The target was an HTH arsR-type domain-containing protein: MSIMQIASALSSETRLKLIRIISNNQLSAVEAFKIYNKTYNEKKHRETIYRELEILVKSNILNKSYLKNKKKIVYELVSEKIIFDLLKNQIEFKKR

The starting binder was a nanobody (VHH): EVQLVESGGGLVQAGGSLRLSCVASGISSSSETMAWYRQPPGNERDWVATITNKRGYPADSVKGRFTVSRDNAKNTLYLQMNSLEPEDTATYYCWDLKKIIWGQGTLVTVSS

Here is the predicted structure of the unmutated complex.
């Protein structure tokens, strides 16, 4: 995962807002969509929110898993902090 | 230091009602957006309801039964739970979106 890929994924107001909503919760795409629109008084389409969440998964900012007990797919934050070492061109995901 | 303290949990029969409270302490007002979550025994946390300013938005699983509200003068968030079912048994947490903090939780047990 490159610095450019992670920086690109974070270069979206919508994606930054979704990260805030997820925080240290486990939310389905439908739940994140409902909370997002209510919290920010916006009218995003459900499919838009799903695509934004998938971009964050592809960049390893969010993790996606299936909760068998609740029979739903949820998103959660991989780590609270990402450290960029610009001179070494390295990325560290700081564990909680 | 900001803390969230939930109260109002307890043992209740199915079909009964409870009102949960969440009081913010340590600093000024609660955030614009707050939420209730619950964690059933042995399970993951589940979203229950969100409130932004004065308008509440419940999850589908509790819609029509649970109502979230707030009293800004008291820095208090409420969850009115009606028509309780055994599946509502969980530890209930309040959560502050901007401060990203949780309370300690209050246990609700619904017996059949």
């Amino acid at each position: 995962m490159s610095i450019m890929q992670i920086a690109s994924a974070l270069s979206s107001e919508t994606r930054l807002k979704l990260i805030r909503i997820i925080s240290n919760n486990q939310l389905s795409a439908v739940e994140a969509f409902k909370i997002y629109n209510k919290t920010y008084n916006e009218k995003k389409h459900r499919e838009t929110i799903y695509r934004e969440l998938e971009i964050l998964v592809k960049s390893n900012i969010l993790n996606k898993s299936y909760l068998k007990n609740k029979k739903k797919i949820v998103y959660e934050l991989v780590s609270e902090k990402i450290i960029f070492d610009l001179l070494k061109n390295q990325i560290e995901f700081k564990k909680r | 230091e900001v803390q969230l303290v939930e109260s109002g949990g307890g043992l209740v029969q199915a079909g009964g009602s409870l009102r949960l409270s969440c009081v913010a302490s340590g600093i000024s007002s609660s955030s614009e957006t707050m939420a209730w979550y619950r964690q059933p025994p042995g399970n993951e946390r589940d979203w229950v309801a969100t409130i932004t300013n004065k308008r509440g938005y419940p999850a589908d699983s509790v819609k029509g039964r649970f109502t979230v509200s707030r009293d800004n003068a008291k820095n208090t968030l409420y969850l009115q739970m009606n028509s309780l079912e055994p599946e509502d048994t969980a530890t209930y947490y309040c959560w502050d979106l901007k401060k990203i903090i949780w309370g300690q939780g209050t246990l609700v047990t619904v017996s059949s």

The site on the target combined helical residues (R20, I21, E31, K34, I35, K38, T39 and Y40) with loop residues (S23 through L27, N41, N69 and K70). It was a largely polar surface, with basic side chains and amides set among nonpolar patches. All structures and binding effects described here, however plausible, were computed and not measured.

Numbering runs sequentially along each chain and follows no antibody scheme. Target residues are labelled as such, and all others belong to the binder. Each candidate was made from, and compared with, the baseline, meaning the best design so far.

## Candidate 1: positions 95 and 98

With W95->S and K98->Y, the binder's predicted hold on the target loosened. These CDR3 substitutions traded a large ring for a small hydroxyl side chain and a positive charge for a phenol. Neither the starting design nor the candidate could be placed reliably on the target, so contacts offered no explanation.

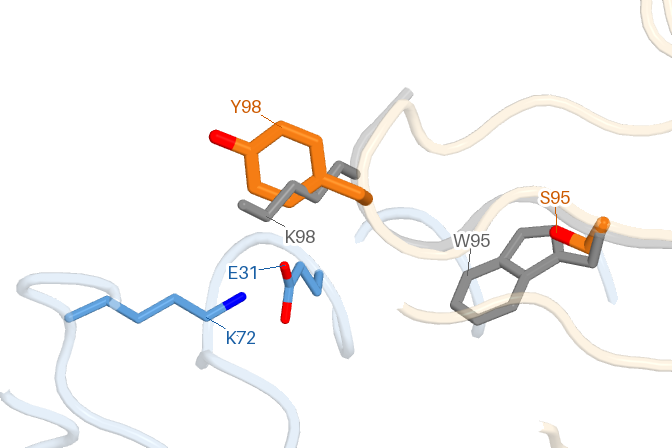
W95->S and K98->Y near target E31 and K72, with the old binder laid onto the new pose, old side chains in gray, new ones in orange and target residues in blue. Throughout, dashed lines are the polar contacts of just the one model drawn; the discussion ignores those that don't recur across predictions.

## Candidate 2: positions 57, 97 and 100

Think of Y57->V, L97->I and I100->R as a predicted downgrade to binding. CDR2 lost an aromatic ring, while CDR3 acquired a differently branched side chain and a positive charge. The binding mode remained uncertain, and no single substitution could be blamed.

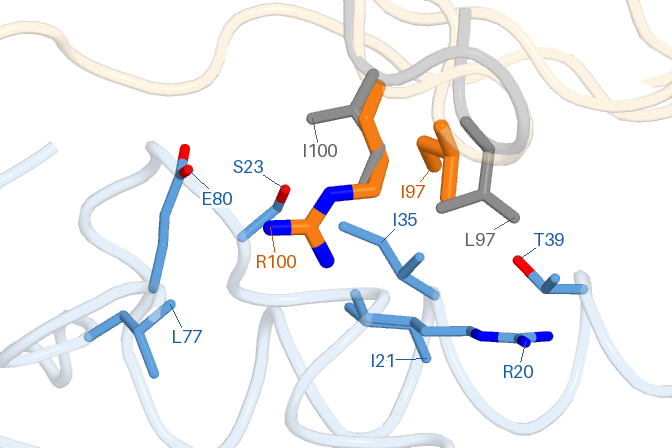
I100->R and L97->I, with target residues including R20, I21, S23, I35 and T39.

## Candidate 3: position 57

Here Y57->H lowered computed binding. Histidine kept a ring at this CDR2 position, though a smaller and more polar one. With no trustworthy pose before or after, the cause was unclear, and the starting design remained the baseline.

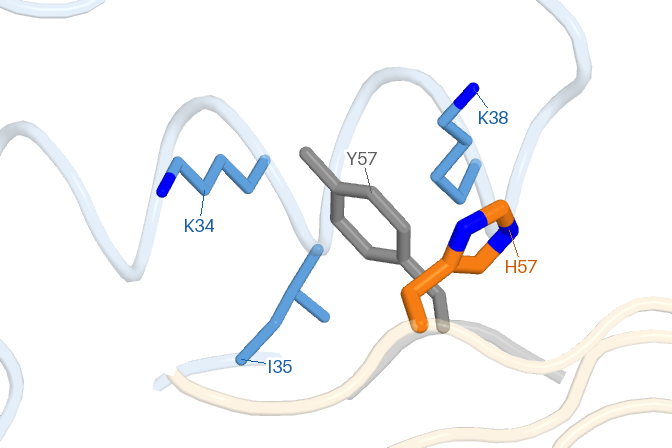
Y57->H beside target K34, I35 and K38.

## Candidate 4: positions 52 and 57

The binder was modified through T52->N and Y57->V, and its predicted affinity rose. A well-defined pose emerged, with CDR2 against a target helix. N52 lay against target K38 and hydrogen-bonded to that residue's backbone and to target N41, while V57 rested on target K34 and K38.

Asparagine reaches farther than threonine and can both donate and accept hydrogen bonds, and valine suits the hydrocarbon stems of lysines. Either could have helped, although valine had also appeared in the unsuccessful candidate 2. Both substitutions entered the baseline.

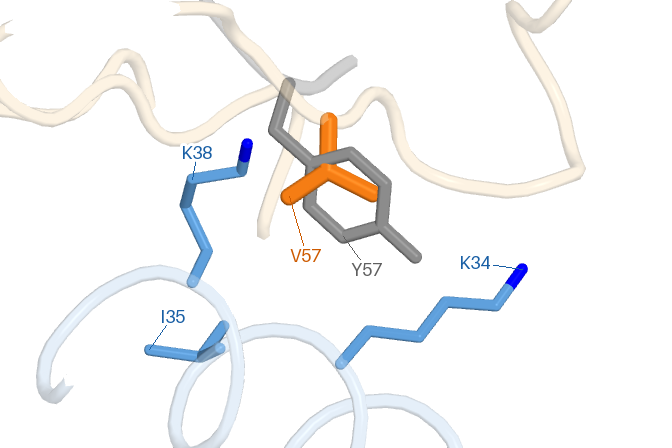
Y57->V beside target K34, I35 and K38.

## Candidate 5: position 56

For the binder carrying G56->N, modelled association was strongly disfavored relative to the baseline. G56, in CDR2, had only grazed target K38, yet its replacement left no dependable pose. Glycine permits turns and close approaches that other residues resist, and the loop may have needed that freedom.

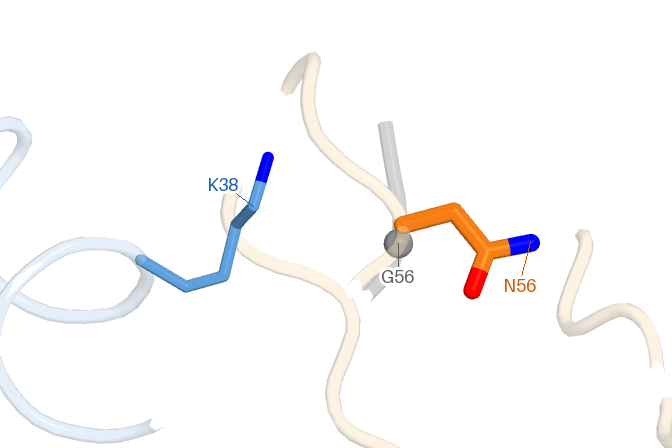
G56->N near target K38, with the candidate laid onto the baseline pose.

## Candidate 6: positions 56 and 95

With G56->S and W95->L, the computed hold on the target loosened sharply. In the baseline, G56 had brushed target K38 and W95 had leaned on target S23, but the candidate had no clear placement. Losing the glycine, the broad tryptophan ring or both could have been responsible.

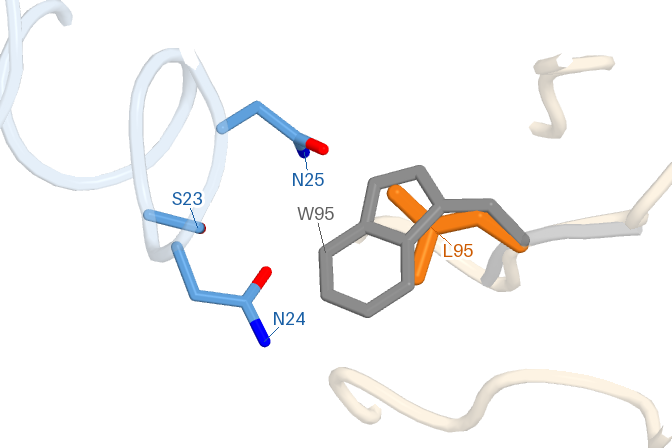
W95->L near target S23, N24 and N25, with the candidate laid onto the baseline pose.

## Candidate 7: positions 56 and 58

G56->Q with P58->V amounted to a severe downgrade in predicted binding. G56 and P58 had made only glancing contact with target K38 and K34, respectively, and without them the pose became uncertain. Glycine and proline both influence backbone geometry, which suggested a disturbance to the shape of CDR2.

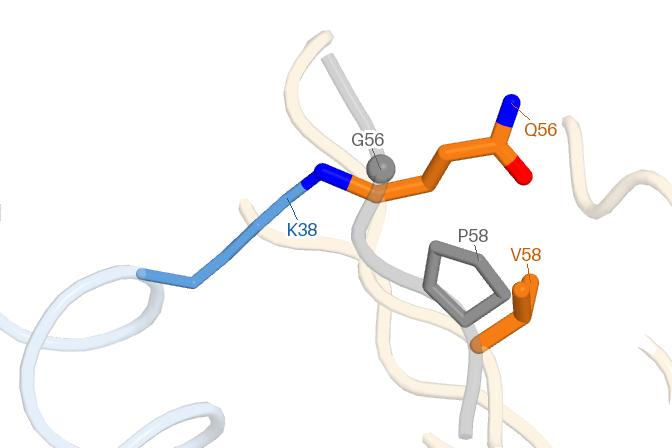
G56->Q and P58->V, shown with target K38.

## Candidate 8: positions 58, 95 and 98

Here P58->S, W95->N and K98->R kept predicted binding about steady. S58 skimmed target K34 as proline had, and R98 preserved a hydrogen bond to target R20 through its own backbone, which requires no particular side chain.

N95 lost the tryptophan's contact with target S23, and W102 came away from target N25. The contacts did not reveal why these losses carried no net cost. The baseline was retained.

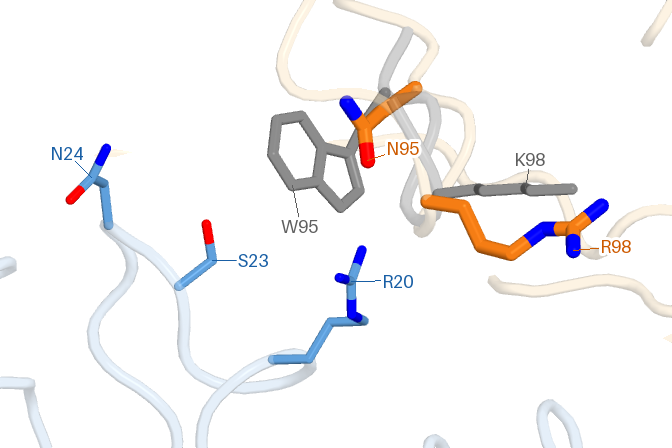
W95->N and K98->R near target R20, S23 and N24.

## Candidate 9: position 56

When the binder was modified through G56->A, its expected affinity fell steeply. The light contact with target K38 gave way to an unresolved binding mode. Alanine adds only a methyl group, so the result strengthened the inference that this position lacked either the room or the backbone geometry for a side chain.

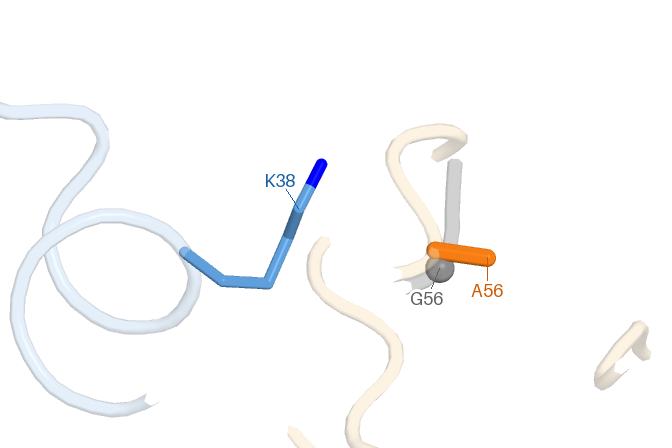
G56->A near target K38, with the candidate superimposed on the baseline pose.

## Candidate 10: positions 52 and 55

For the binder carrying N52->M and R55->Y, predicted association was far less favorable than for the baseline. N52 had hydrogen-bonded to target K38 and N41, and the backbone of R55 to target K38; afterward no pose was convincing. Methionine cannot reproduce an amide's hydrogen bonding, and tyrosine brings a rigid ring into the loop, but their effects were not separated.

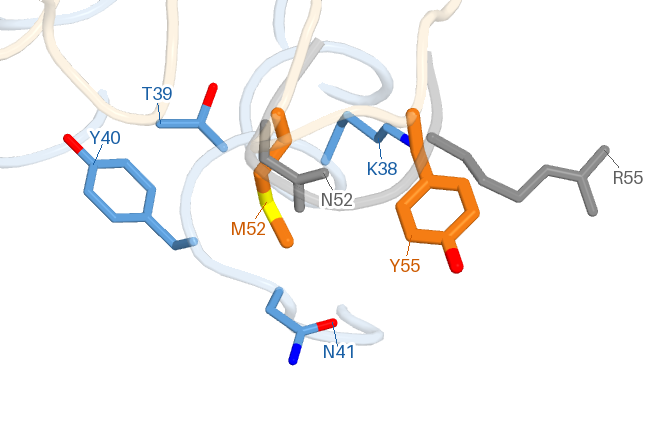
N52->M and R55->Y beside target K38, T39, Y40 and N41.

## Candidate 11: positions 50 and 100

With T50->S and I100->P, the modelled hold became much looser. T50 in CDR2 had lightly touched target I35, K38 and T39, as I100 in CDR3 had target R20 and S23. The candidate could not be positioned with confidence. Proline may have distorted CDR3, or the methyl group lost from position 50 may have supported local packing.

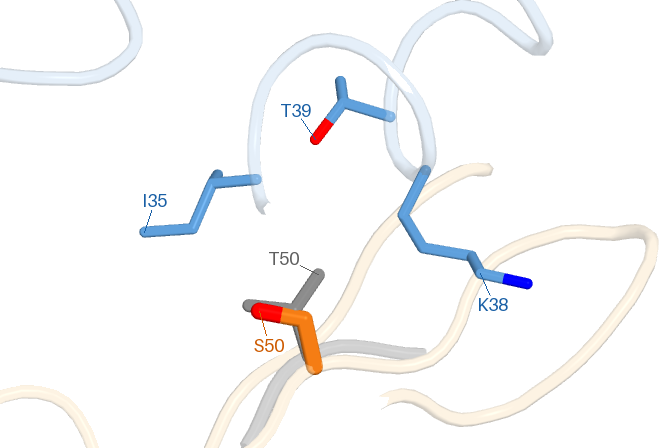
T50->S near target I35, K38 and T39, with the candidate laid onto the baseline pose.

## Candidate 12: position 55

Think of R55->S as a large upgrade to predicted binding. Arginine had engaged target K38 only through the binder's backbone, whereas serine formed a hydrogen bond with its side chain. The substitution also removed a long, positively charged group from beside a lysine, so a better fit and reduced repulsion were both plausible causes. S55 joined the baseline.

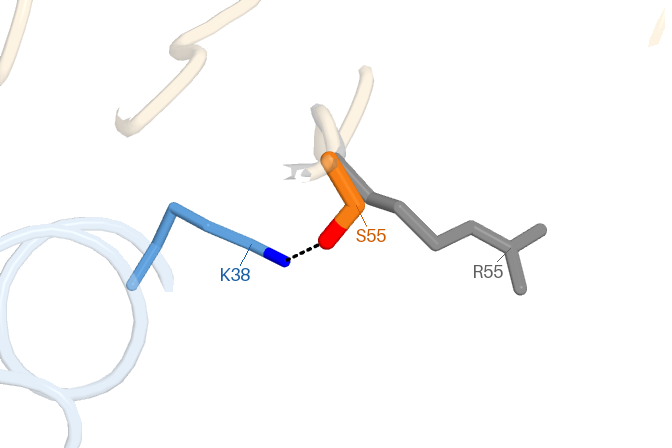
R55->S beside target K38.

## Candidate 13: position 97

Here L97->Q greatly lowered computed binding. The CDR3 leucine had nestled against target R20, and with glutamine the pose was no longer reliable. The two side chains are broadly similar in size, which pointed to polarity: an amide probably fared poorly where a hydrocarbon had been sheltered from water.

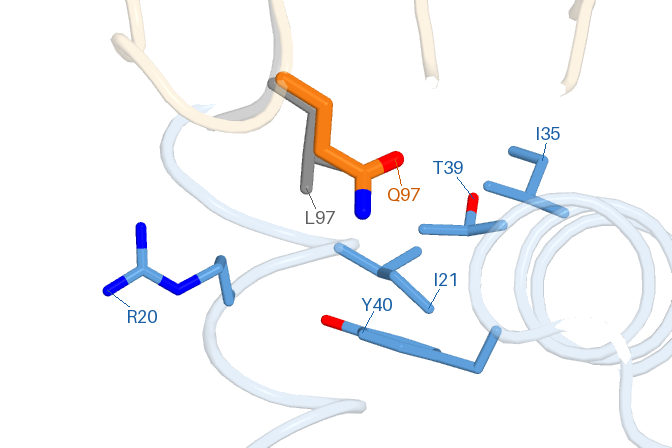
L97->Q among target R20, I21, I35, T39 and Y40, with the candidate laid onto the baseline pose.

## Candidate 14: position 55

The binder was altered through S55->Y, and its predicted affinity dropped sharply. The hydrogen bond to target K38 dwindled to a marginal contact. T50 also lost its packing against target K38, and V57 against target K34, although I100 gained contact with target R20. The bulky ring appeared to have unsettled the fit of CDR2 along the helix.

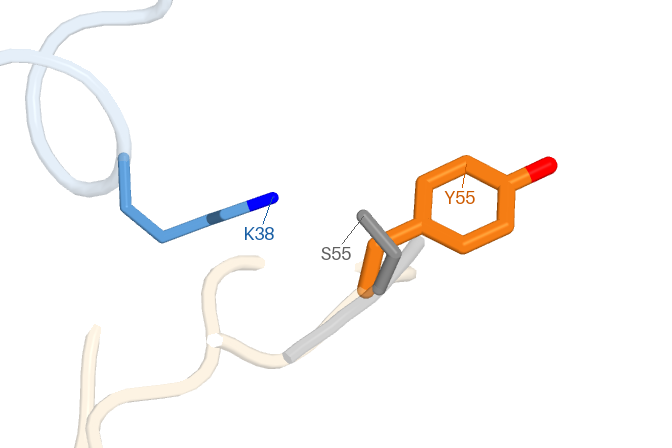
S55->Y beside target K38.

## Candidate 15: position 56

For the binder carrying G56->N, now next to S55, modelled association was heavily disfavored relative to the baseline. Once more, a faint contact with target K38 was replaced by an uncertain pose. A smaller neighbor had evidently not relieved the constraint on position 56.

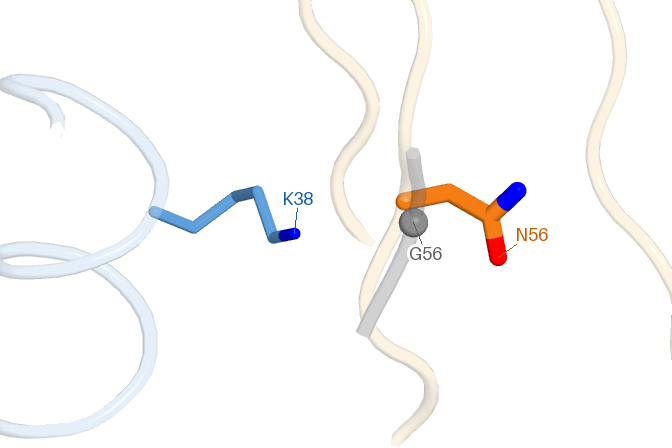
G56->N, shown with target K38.

## Candidate 16: position 97

With L97->I, the predicted hold was essentially unchanged. Leucine had lain against target R20, whereas isoleucine settled against target I21 and T39. Set beside the glutamine result, this suggested that nonpolar character mattered more than exact branching. The baseline kept leucine.

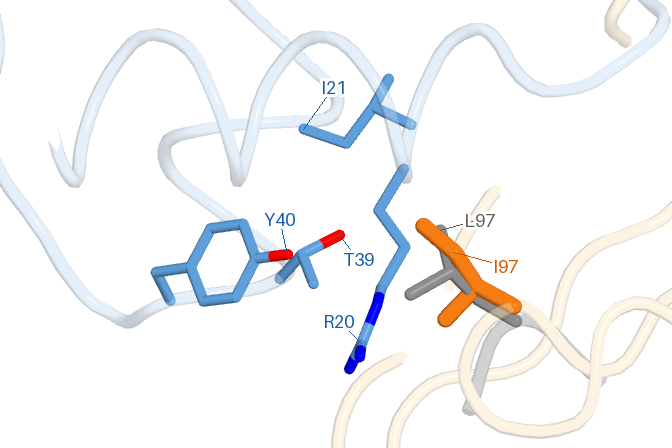
L97->I among target R20, I21, T39 and Y40.

## Candidate 17: position 55

S55->D amounted to a neutral substitution for predicted binding. A salt bridge with target K38 replaced serine's hydrogen bond, but the cost of stripping water from the charges may have offset their attraction. Serine and aspartate, unlike arginine and tyrosine, both offered an oxygen on a short side chain. S55 stayed in the baseline.

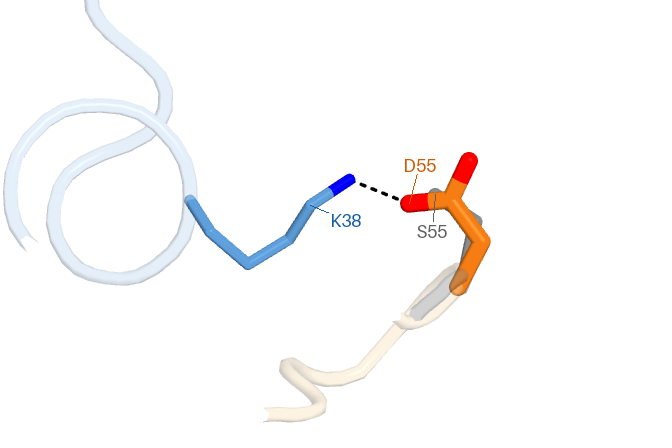
S55->D beside target K38.

## Candidate 18: positions 29, 98 and 100

Here S29->L, K98->N and I100->Q raised predicted binding. None of the replaced residues had a persistent target contact in this baseline. Afterward, the backbone of N98 hydrogen-bonded to target R20, and Q100 to the backbone of target R20 and to target S23. L29 in CDR1 still made no lasting contact, and T50 lost its packing against target K38.

The new CDR3 hydrogen bonds were the likeliest explanation, since glutamine can engage polar groups that isoleucine cannot, but no substitution was tested alone. All three were carried forward.

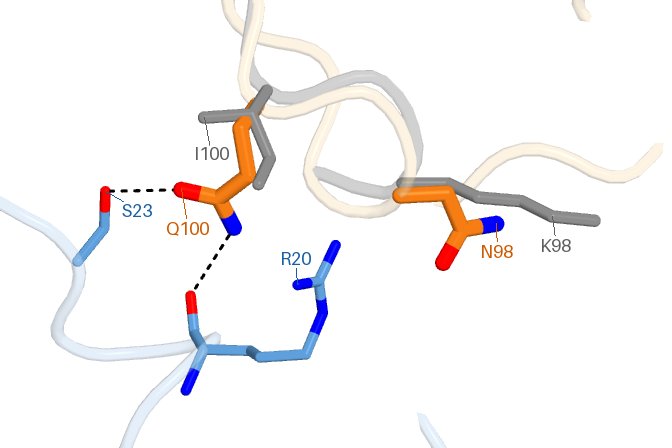
I100->Q and K98->N beside target R20 and S23.

## Candidate 19: position 95

The binder was modified through W95->H, and its computed affinity fell. The smaller ring did not maintain tryptophan's contact with target S23, although T50 regained its packing against target K38. Lost surface contact could be only a partial explanation, because candidate 8 had tolerated a similar loss in a different sequence context. W95 was retained.

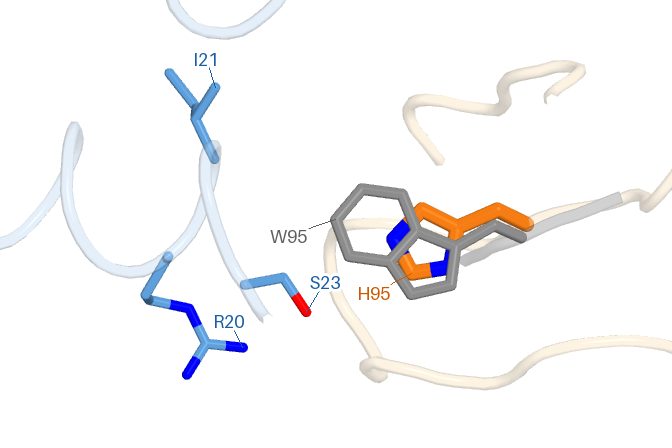
W95->H near target R20, I21 and S23.

## The resulting design

The best design was candidate 18, which carried S29->L, T52->N, R55->S, Y57->V, K98->N and I100->Q. It had a confidently modelled interface and was predicted to bind far better than the starting nanobody.

Its sequence was: EVQLVESGGGLVQAGGSLRLSCVASGISLSSETMAWYRQPPGNERDWVATINNKSGVPADSVKGRFTVSRDNAKNTLYLQMNSLEPEDTATYYCWDLNKQIWGQGTLVTVSS

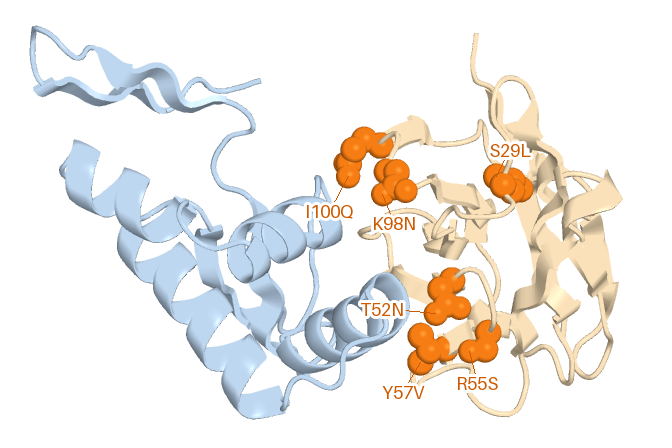
The whole final complex, with the target in pale blue, the binder in pale orange and side chains that differ from the start as orange spheres.

Much of the modelled interface came from framework residues. W47 lay across target E31, K34 and I35, while Y37 and W102 met target N25. D46 and D60 formed salt bridges with target K70 and K34, respectively. Hydrogen bonds linked N43 to target N69, E44 to target K70, and R45 to target N24 and N25. In CDR1, T33 rested on target T39. None of these binder positions was varied, so their preferences remained untested.

Around target K38, the predictions favored a compact CDR2: glycine at 56, a short hydrogen-bond acceptor such as serine or aspartate at 55, and the amide of N52 together with the small nonpolar V57. Along target R20 to S23, they favored a CDR3 with leucine or isoleucine at 97, the amides N98 and Q100 (tested only together and with L29), and tryptophan over histidine at 95. They argued against a polar replacement such as glutamine at 97, a bulky or positively charged residue at 55, and every side chain tried at 56.